A minibinder for a Micromonosporaceae major tail protein

The target is a major tail protein from Micromonosporaceae, or possibly one domain of it. The site is a patch of beta strands and adjoining loops, where an exposed phenylalanine lies among charged side chains.

Target sequence: MTQPMPTAVTTNGTVAVKIVQAIAAPAAPVVTEVNAVSSVDLSCYLTGDGYAAETSENTVEDPRLCSKQIFEARGDFTDTLEITYVFNPASPTDDGARLALPPGTAAFLVTRWAVDSEDAFAASDLVDVIPFEAGIQRKQAPTRNGVHRITQKLFITGPVQRDVAIVGGG

Starting binder, 86 residues: SIYVDLAGYRFELTILRNDDGLPVLRFFNEEERLIVKIEALEFDDELYYEVVLRPADTNYVIRHAEVDTFDEAMRRAREVVREVLQ

Predicted structure:
Amino acid sequence: MTQPMPTAVTTNGTVAVKIVQAIAAPAAPVVTEVNAVSSVDLSCYLTGDGYAAETSENTVEDPRLCSKQIFEARGDFTDTLEITYVFNPASPTDDGARLALPPGTAAFLVTRWAVDSEDAFAASDLVDVIPFEAGIQRKQAPTRNGVHRITQKLFITGPVQRDVAIVGGG
Amino acid sequence: SIYVDLAGYRFELTILRNDDGLPVLRFFNEEERLIVKIEALEFDDELYYEVVLRPADTNYVIRHAEVDTFDEAMRRAREVVREVLQ
């Protein structure tokens, strides 16, 4: 029996990630909030594997089946993201990610998946909206023939909205 | 059960392992429904410690710190409990 192959979108160039300073209703982000002048597009700063969500709880080494703590530890939650991005302190126009993410920065991360990353965020786009507070910027040790990179945790500080539509502000 | 005092509040300690096999200390206060988590992590072959205070029923982070030693992590854990509960 032959079934048609589902259409797939490759991951290269199809994830857009933006730092947005203010969103009044995260479940219905307005296009003018997402594209505000203060927003910072991270998409081209992030390394190819530079966006990782962490599950908030790990499994217990010796769990008891009746333990409520094991049930909670199964972790339907994420409490941090880890991002890795390029930086260039000698060239501010090439340093936008580092400059936007000093430790303690509180903002929203808006992500759009499986759509060409060069397309501007627009009304009806499905996005995830993640409130965060930035952790410490950790410079990676230099590698031969590599680029200078920072790894940084973003601590999730409120409810995450997934697959919400950007609302046209008019 | 192992219980630890953090800033005058009683927490139940559970020791877990993260995906890299490093220890995670989870402190749970049942009355306040509050978790403090100290997770050992590695960056560039050096250990550091992440401290998170959050509600037990969500993973929204109320307080966080990243420190270089376990002693600092324990001090920060007590500080965040004090800031939130006192």
């Amino acid at each position: 029996m032959t079934q048609p192959m589902p259409t797939a979108v490759t991951t290269n160039g199809t994830v857009a990630v933006k730092i947005v300073q203010a969103i009044a209703a995260p479940a219905a982000p307005v296009v003018t909030e997402v594209n505000a002048v203060s927003s910072v597009d991270l998409s081209c700063y992030l390394t190819g594997d530079g966006y990782a969500a962490e599950t908030s709880e790990n499994t217990v080494e010796d769990p008891r089946l009746c333990s409520k703590q094991i049930f909670e530890a199964r972790g339907d939650f994420t409490d941090t993201l880890e991002i890795t991005y390029v930086f260039n302190p000698a060239s501010p126009t090439d340093d936008g990610a580092r400059l936007a993410l000093p430790p303690g920065t509180a903002a929203f991360l808006v992500t759009r998946w499986a759509v060409d990353s060069e397309d501007a965020f627009a009304a009806s786009d499905l996005v995830d909206v993640i409130p965060f507070e930035a952790g410490i910027q950790r410079k990676q040790a230099p590698t031969r023939n590599g680029v200078h990179r920072i790894t940084q945790k973003l601590f999730i500080t409120g409810p995450v909205q997934r697959d919400v539509a950007i609302v046209g502000g008019g | 059960s192992i219980y630890v005092d953090l800033a005058g509040y009683r927490f139940e300690l559970t020791i877990l392992r993260n995906d890299d096999g490093l220890p995670v200390l989870r402190f749970f206060n049942e009355e306040e429904r509050l978790i403090v988590k100290i997770e050992a992590l590695e960056f560039d072959d050096e250990l550091y410690y992440e401290v998170v205070l959050r509600p037990a029923d969500t993973n929204y982070v109320i307080r966080h710190a990243e420190v270089d030693t376990f002693d600092e992590a324990m001090r920060r854990a007590r500080e965040v409990v004090r800031e939130v509960l006192q």

Every structure and outcome here is a computational prediction, and none comes from an experiment.

At the start, binder residues E50, V52, V61, H64 and E66 gather around target F155. To one side, binder F43 and Y48 lie against target R138, while on the other the loop carrying binder Y60 and V61 runs along the target from I156 to P159. Each variant is made from the best design so far, which I call the working design, and is compared with it.

We begin with E39N in the binder's fourth strand, where the glutamate only grazes target N58. Predicted affinity is essentially unchanged, and the working design keeps E39. The asparagine makes an equally faint contact with target S56, so neither side chain seems to contribute much.

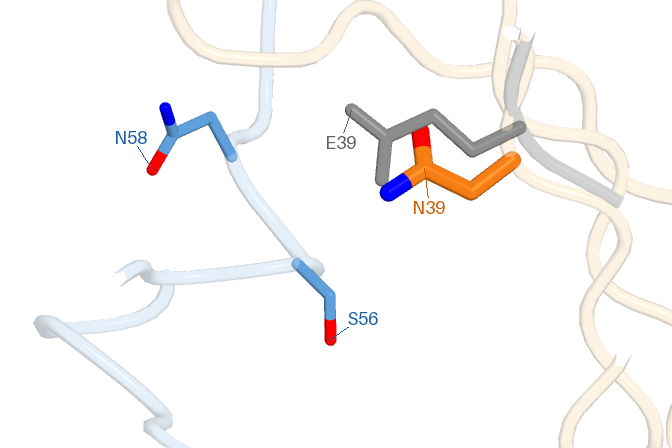
E39N near target S56 and N58, with the old side chain in gray, the new one in orange and target residues in blue. Throughout, dashed lines are the polar contacts of just the one model drawn; the text follows the consensus of the predictions, so the two can differ.

Y60D puts an aspartate in place of the loop tyrosine that rests on target G158 and P159. The variant scores far below the working design and has no reliable placement on the target. Glycine and proline offer a good shelf for an aromatic ring, and a short, charged side chain probably covers it poorly.

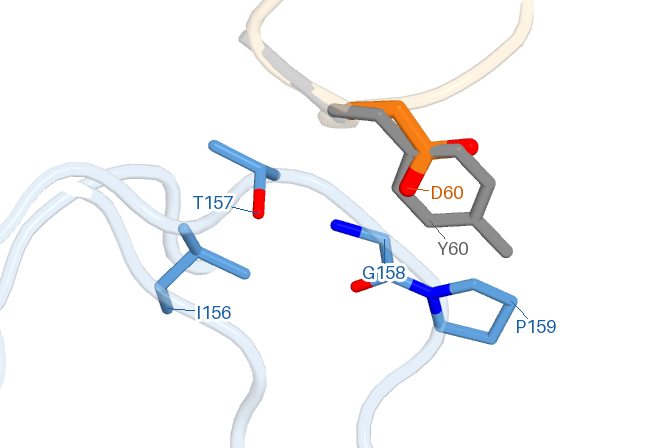
Y60D, overlaid on the earlier design's pose, with target I156 through P159.

Y60L presents a leucine to the same G158 and P159. Predicted affinity falls sharply, again without a convincing bound arrangement. Since both a charged and a nonpolar replacement do badly, the likely requirement is the tyrosine's broad, flat shape or its reach.

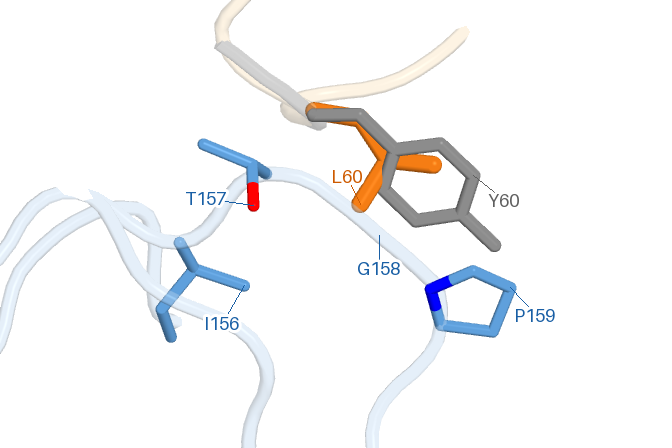
Y60L beside target I156, T157, G158 and P159.

E66G removes a side chain from the sixth strand. This glutamate hydrogen bonds to the backbone of target I136, lies against I136 and F155, and forms a salt bridge with R138. The variant scores far lower, and its position on the target is uncertain. Glycine can replace none of those side-chain interactions, and its flexibility may also loosen the strand.

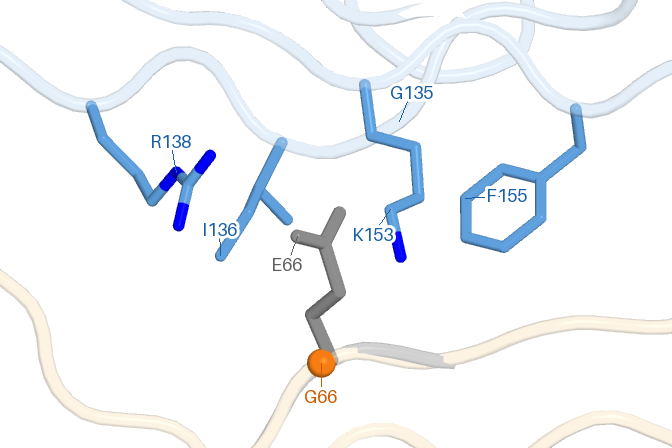
E66G with target I136, R138 and F155.

K37R changes a fourth-strand lysine that has no consistent partner on the target. Predicted affinity rises, and this becomes the working design. The arginine hydrogen bonds to target N58 and T78, leans on T78 and pairs with D76, while binder N59 gains a hydrogen bond to target D79. The charge is the same, so the gain plausibly comes from arginine's longer reach and its ability to donate hydrogen bonds in several directions.

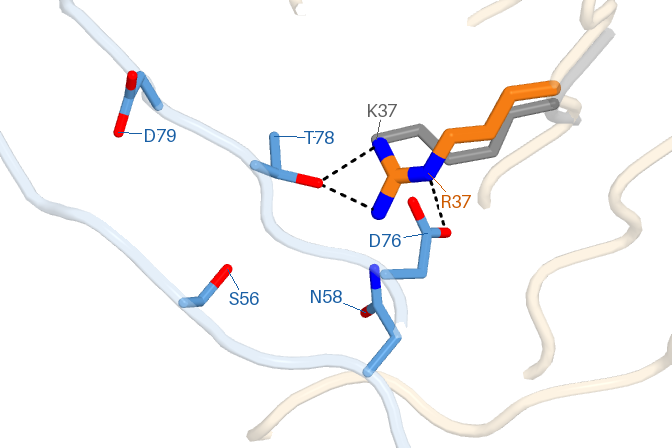
K37R among target N58, D76, T78 and D79.

D44N neutralizes a loop aspartate that hydrogen bonds to the backbone of target A141. It scores above the working design and is carried forward along with R37. The asparagine bonds to the backbone of both K139 and A141 and settles against Q140 and A141. An amide can donate as well as accept hydrogen bonds, which probably suits this exposed backbone better than a carboxylate does. The binder also shifts: its R37 gives up target N58 and picks up S56 and a salt bridge with D79, and its L16 and R17 lose contacts with target N58 and T59, respectively.

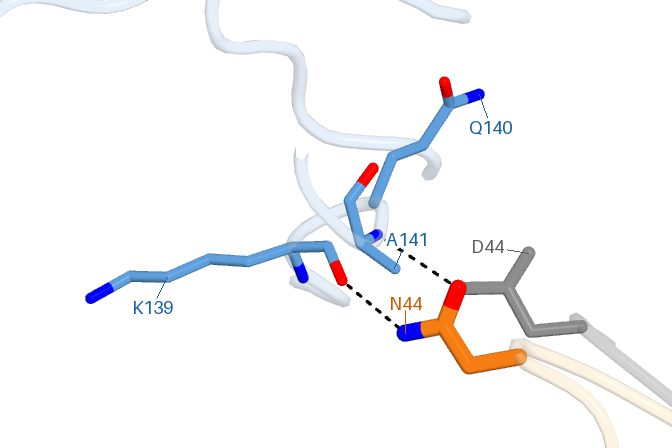
D44N against target K139, Q140 and A141.

E66K reverses the charge of the glutamate that engages target I136, R138 and F155. Predicted affinity falls a long way, and no dependable complex emerges. Lysine cannot accept a hydrogen bond as the glutamate can, and R138 presumably repels it.

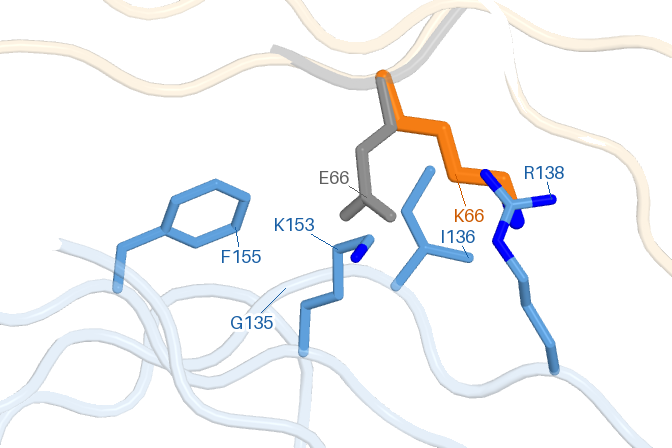
E66K, overlaid on the earlier design's pose, with target I136, R138 and F155.

L16G, L41A and V52I come together. In the binder, L16 on the second strand contacts target T59, L41 on the fourth brushes K153, and V52 on the fifth sits on F155. This variant scores below the working design. G16 and A41 make no lasting contact, I52 still meets F155, and the binder moves so that R37 no longer rests on target S56. Trimming two leucines may cost packing at the interface or within the binder, but the isoleucine could share the blame.

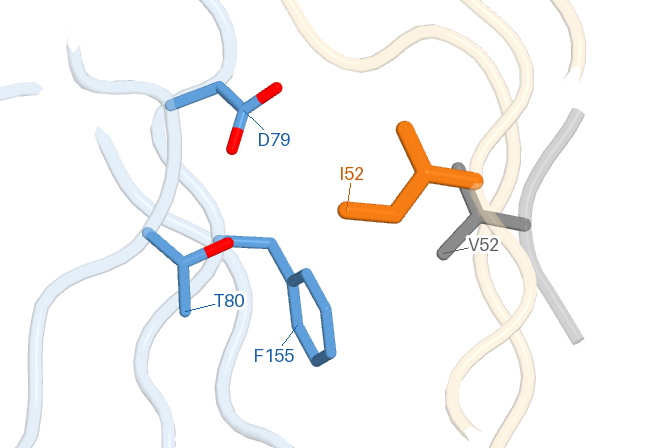
V52I with target D79, T80 and F155.

Another variant combines R17Q, D19H and N59M. The backbone of binder R17, in the second strand, hydrogen bonds to target N58, which loop residue D19 also skims, while binder N59 lies against target F77 and T78. There is a large fall in predicted affinity. With no trustworthy structure of the complex, I cannot trace it to any one substitution.

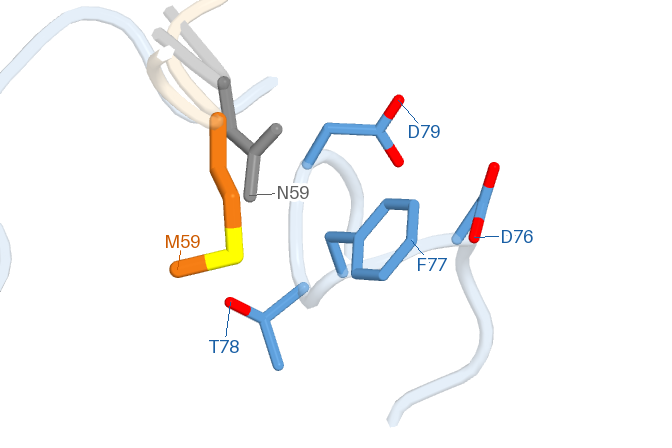
N59M beside target D76, F77, T78 and D79.

L16E puts a charge on the second strand, where the leucine meets target T59. It scores far below the working design, and the binding geometry is left unresolved. A glutamate may be unwelcome near acidic target E57, or the binder's own fold may need the leucine. The latter would also fit the decline in the variant containing L16G.

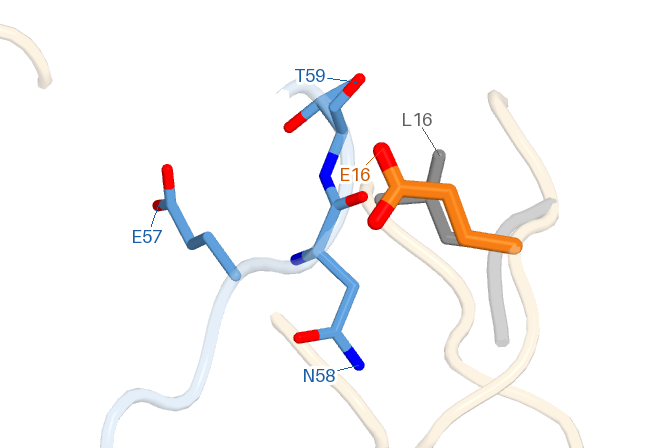
L16E, overlaid on the earlier design's pose, with target E57, N58 and T59.

D19K, N59V and E66L alter, in turn, the light contact with target N58, the packing on F77 and T78, and the interactions with I136, R138 and F155. Predicted affinity falls steeply, with no well-defined binding mode. Losing the carboxylate at 66 could be enough, given the single substitutions there, so this says little about the other two.

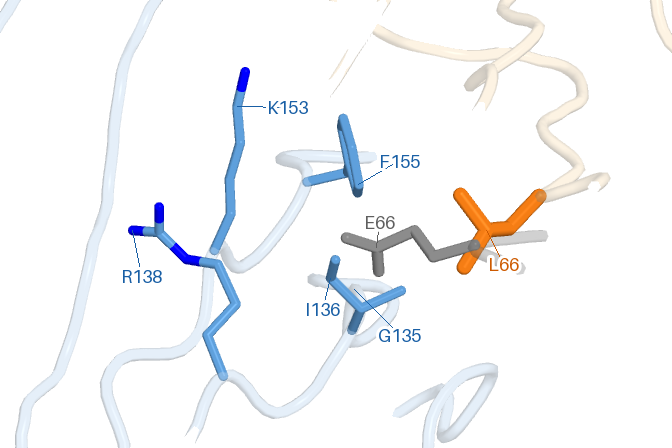
E66L with target I136, R138 and F155.

R17Y, E50D and V61A are made together. Binder R17 has its backbone bond to target N58, and E50, on the fifth strand, pairs with K153 and touches F155. Binder V61 rests on D79 and F155 and bonds backbone to backbone with I156. The combination scores below the working design. D50 keeps the glutamate's partners and A61 keeps the backbone bond, but the valine's packing is gone and Y17 only grazes target T59. As the binder shifts, N59 gains a hydrogen bond to target D79, while R37 loses its D79 salt bridge and S56 packing, and N44 its packing on A141. Thinner coverage of F155 is one plausible cause among several.

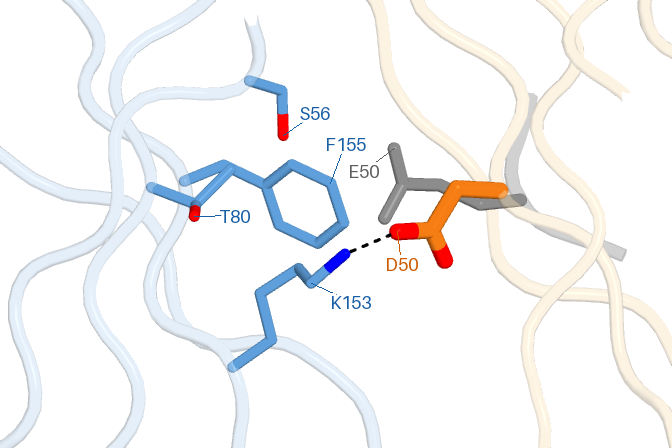
E50D with target T80, K153 and F155.

E66D keeps the charge facing target I136, R138 and F155 but shortens the side chain by one methylene. Predicted affinity falls heavily. The aspartate still touches I136, but the backbone hydrogen bond, the R138 salt bridge and the F155 contact are all absent, and binder E50 no longer packs against target K153. Negative charge alone is apparently insufficient, and the carboxylate seems to need glutamate's full length to reach its partners.

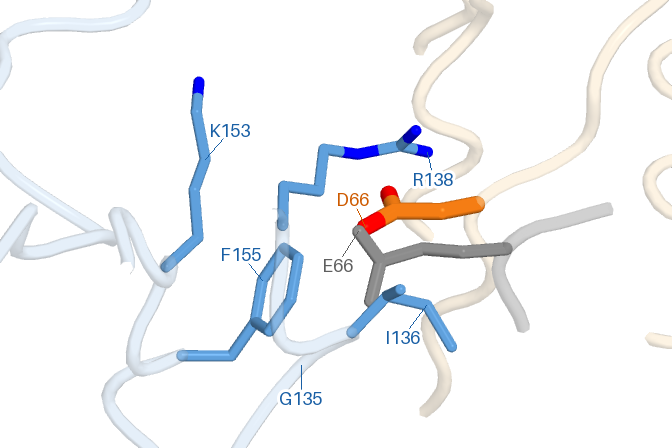
E66D with target I136, R138, K153 and F155.

R37K, F43H and E50M change three interface residues. Binder R37 engages target S56 and D79, F43 on the fourth strand nestles against R138, K139, Q140 and T151, and E50 meets K153 and F155. The variant scores about level with the working design and is not adopted. K37 keeps the D79 salt bridge, and H43 lies on R138 and Q140 while bonding to the backbone of K139. M50 has no salt bridge but contacts T80, K153 and F155. Each replacement may be a fair trade, or gains and losses may cancel.

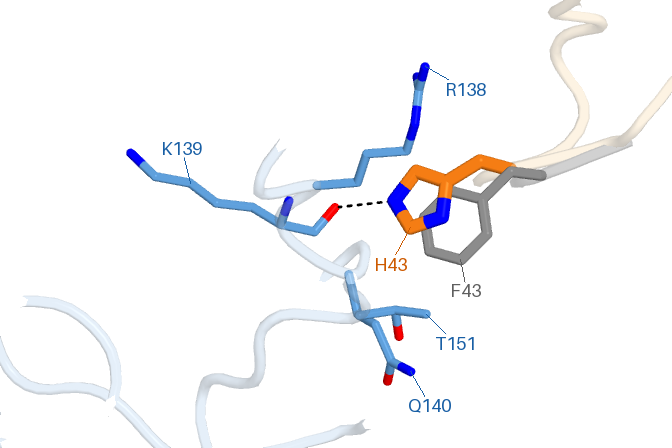
F43H against target R138, K139, Q140 and T151.

R37F swaps in an aromatic ring for the arginine that bonds to target S56 and pairs with D79. It scores far below the working design and cannot be placed with confidence. Phenylalanine offers neither a charge nor a hydrogen bond donor, which is probably a poor match for this polar, acidic patch.

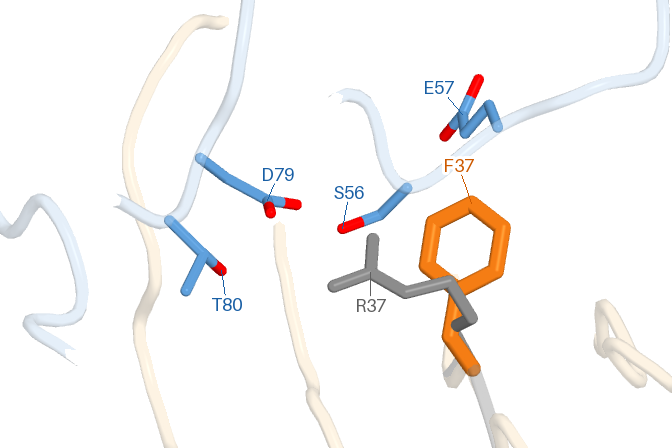
R37F, overlaid on the earlier design's pose, with target S56, E57 and D79.

E42P on the fourth strand is combined with R54K and P55D on the fifth. Of the old residues, only R54 steadily contacts the target, through salt bridges with E57 and D79. Predicted affinity rises, and all three substitutions enter the working design. K54 pairs with D79 alone, P42 and D55 have no persistent target partner, and a shift takes binder R37 away from target S56. These contacts do not explain the gain. Removing one proline and adding another may reshape the binder's sheet, but no substitution is tested alone.

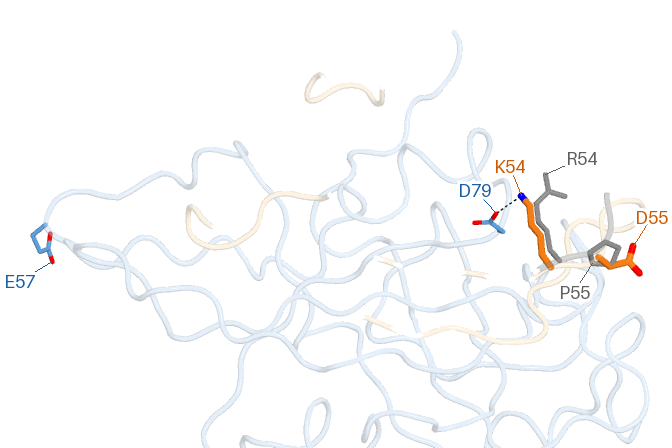
R54K and P55D near target E57 and D79.

R37N, F43E and E66F replace the arginine paired with target D79, the ring lying along R138 to Q140 and T151, and the glutamate at I136, R138 and F155. Predicted affinity falls drastically, leaving no credible docked structure. Two salt bridges and an aromatic contact are presumably forfeited together, though the change at 66 might suffice.

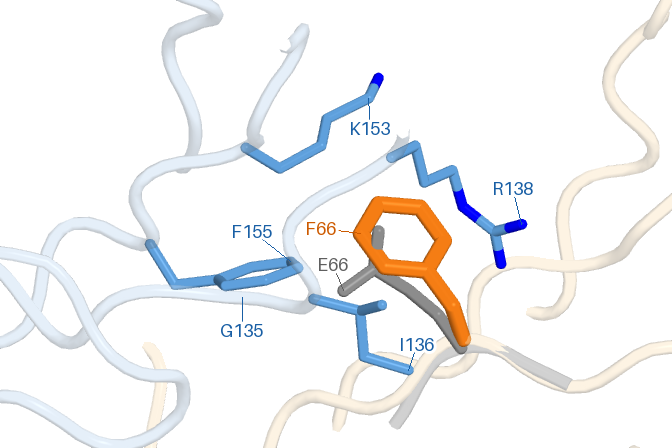
E66F, overlaid on the earlier design's pose, with target I136, R138 and F155.

H64Y enlarges the sixth-strand histidine that hydrogen bonds to target E133 and lies against E133 and F155. The variant scores far below the working design. Tyrosine touches both residues but loses the hydrogen bond, and new contacts from binder L16 and R26 to target E57 do not compensate. Histidine's ring nitrogen likely sits at a distance from E133 that the more remote tyrosine hydroxyl cannot match.

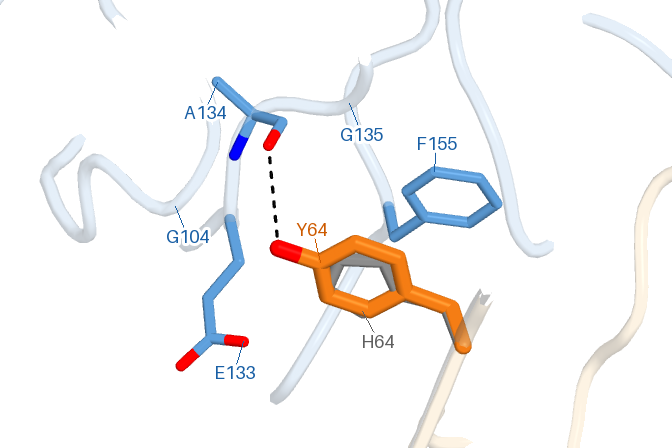
H64Y, with the old binder overlaid on the new pose, near target E133, A134 and F155.

The best design overall carries K37R, E42P, D44N, R54K and P55D. It scores far above the starting binder, and its interface is predicted with confidence.

Final sequence: SIYVDLAGYRFELTILRNDDGLPVLRFFNEEERLIVRIEALPFNDELYYEVVLKDADTNYVIRHAEVDTFDEAMRRAREVVREVLQ

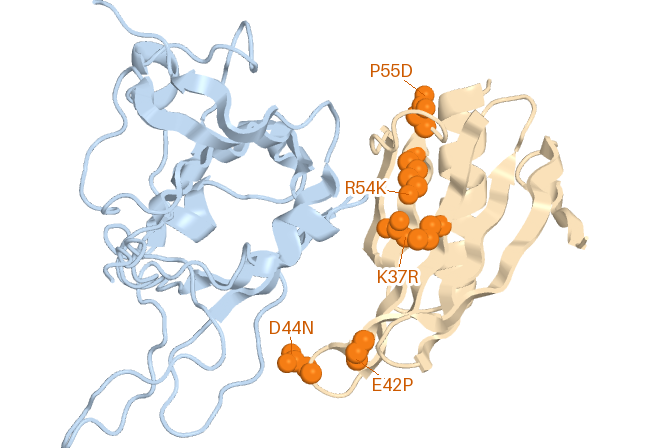
The whole final complex, with the target in pale blue, the binder in pale orange and side chains that differ from the start as orange spheres.

The predictions favor a binder that covers target F155, here with positions 50, 52, 61, 64 and 66, and makes well-placed polar contacts around it. The clearest preferences are glutamate at 66, reaching target R138 and the I136 backbone, histidine at 64 for target E133, and tyrosine at 60 over target G158 and P159, next to the backbone bond between binder V61 and target I156.

On the flanks, they favor asparagine at 44 for the target backbone at K139 and A141, and positive side chains at 37 and 54 facing target D79, with arginine ahead of lysine at 37 when compared alone. A ring at 43 and a long side chain at 50 appear to allow some variation, judging from one combined variant. The changes to avoid, by these predictions, are shortening, neutralizing or reversing the acid at 66, placing aspartate or leucine at 60, enlarging 64 to tyrosine, putting phenylalanine at 37, and replacing the leucine at 16 with an acid.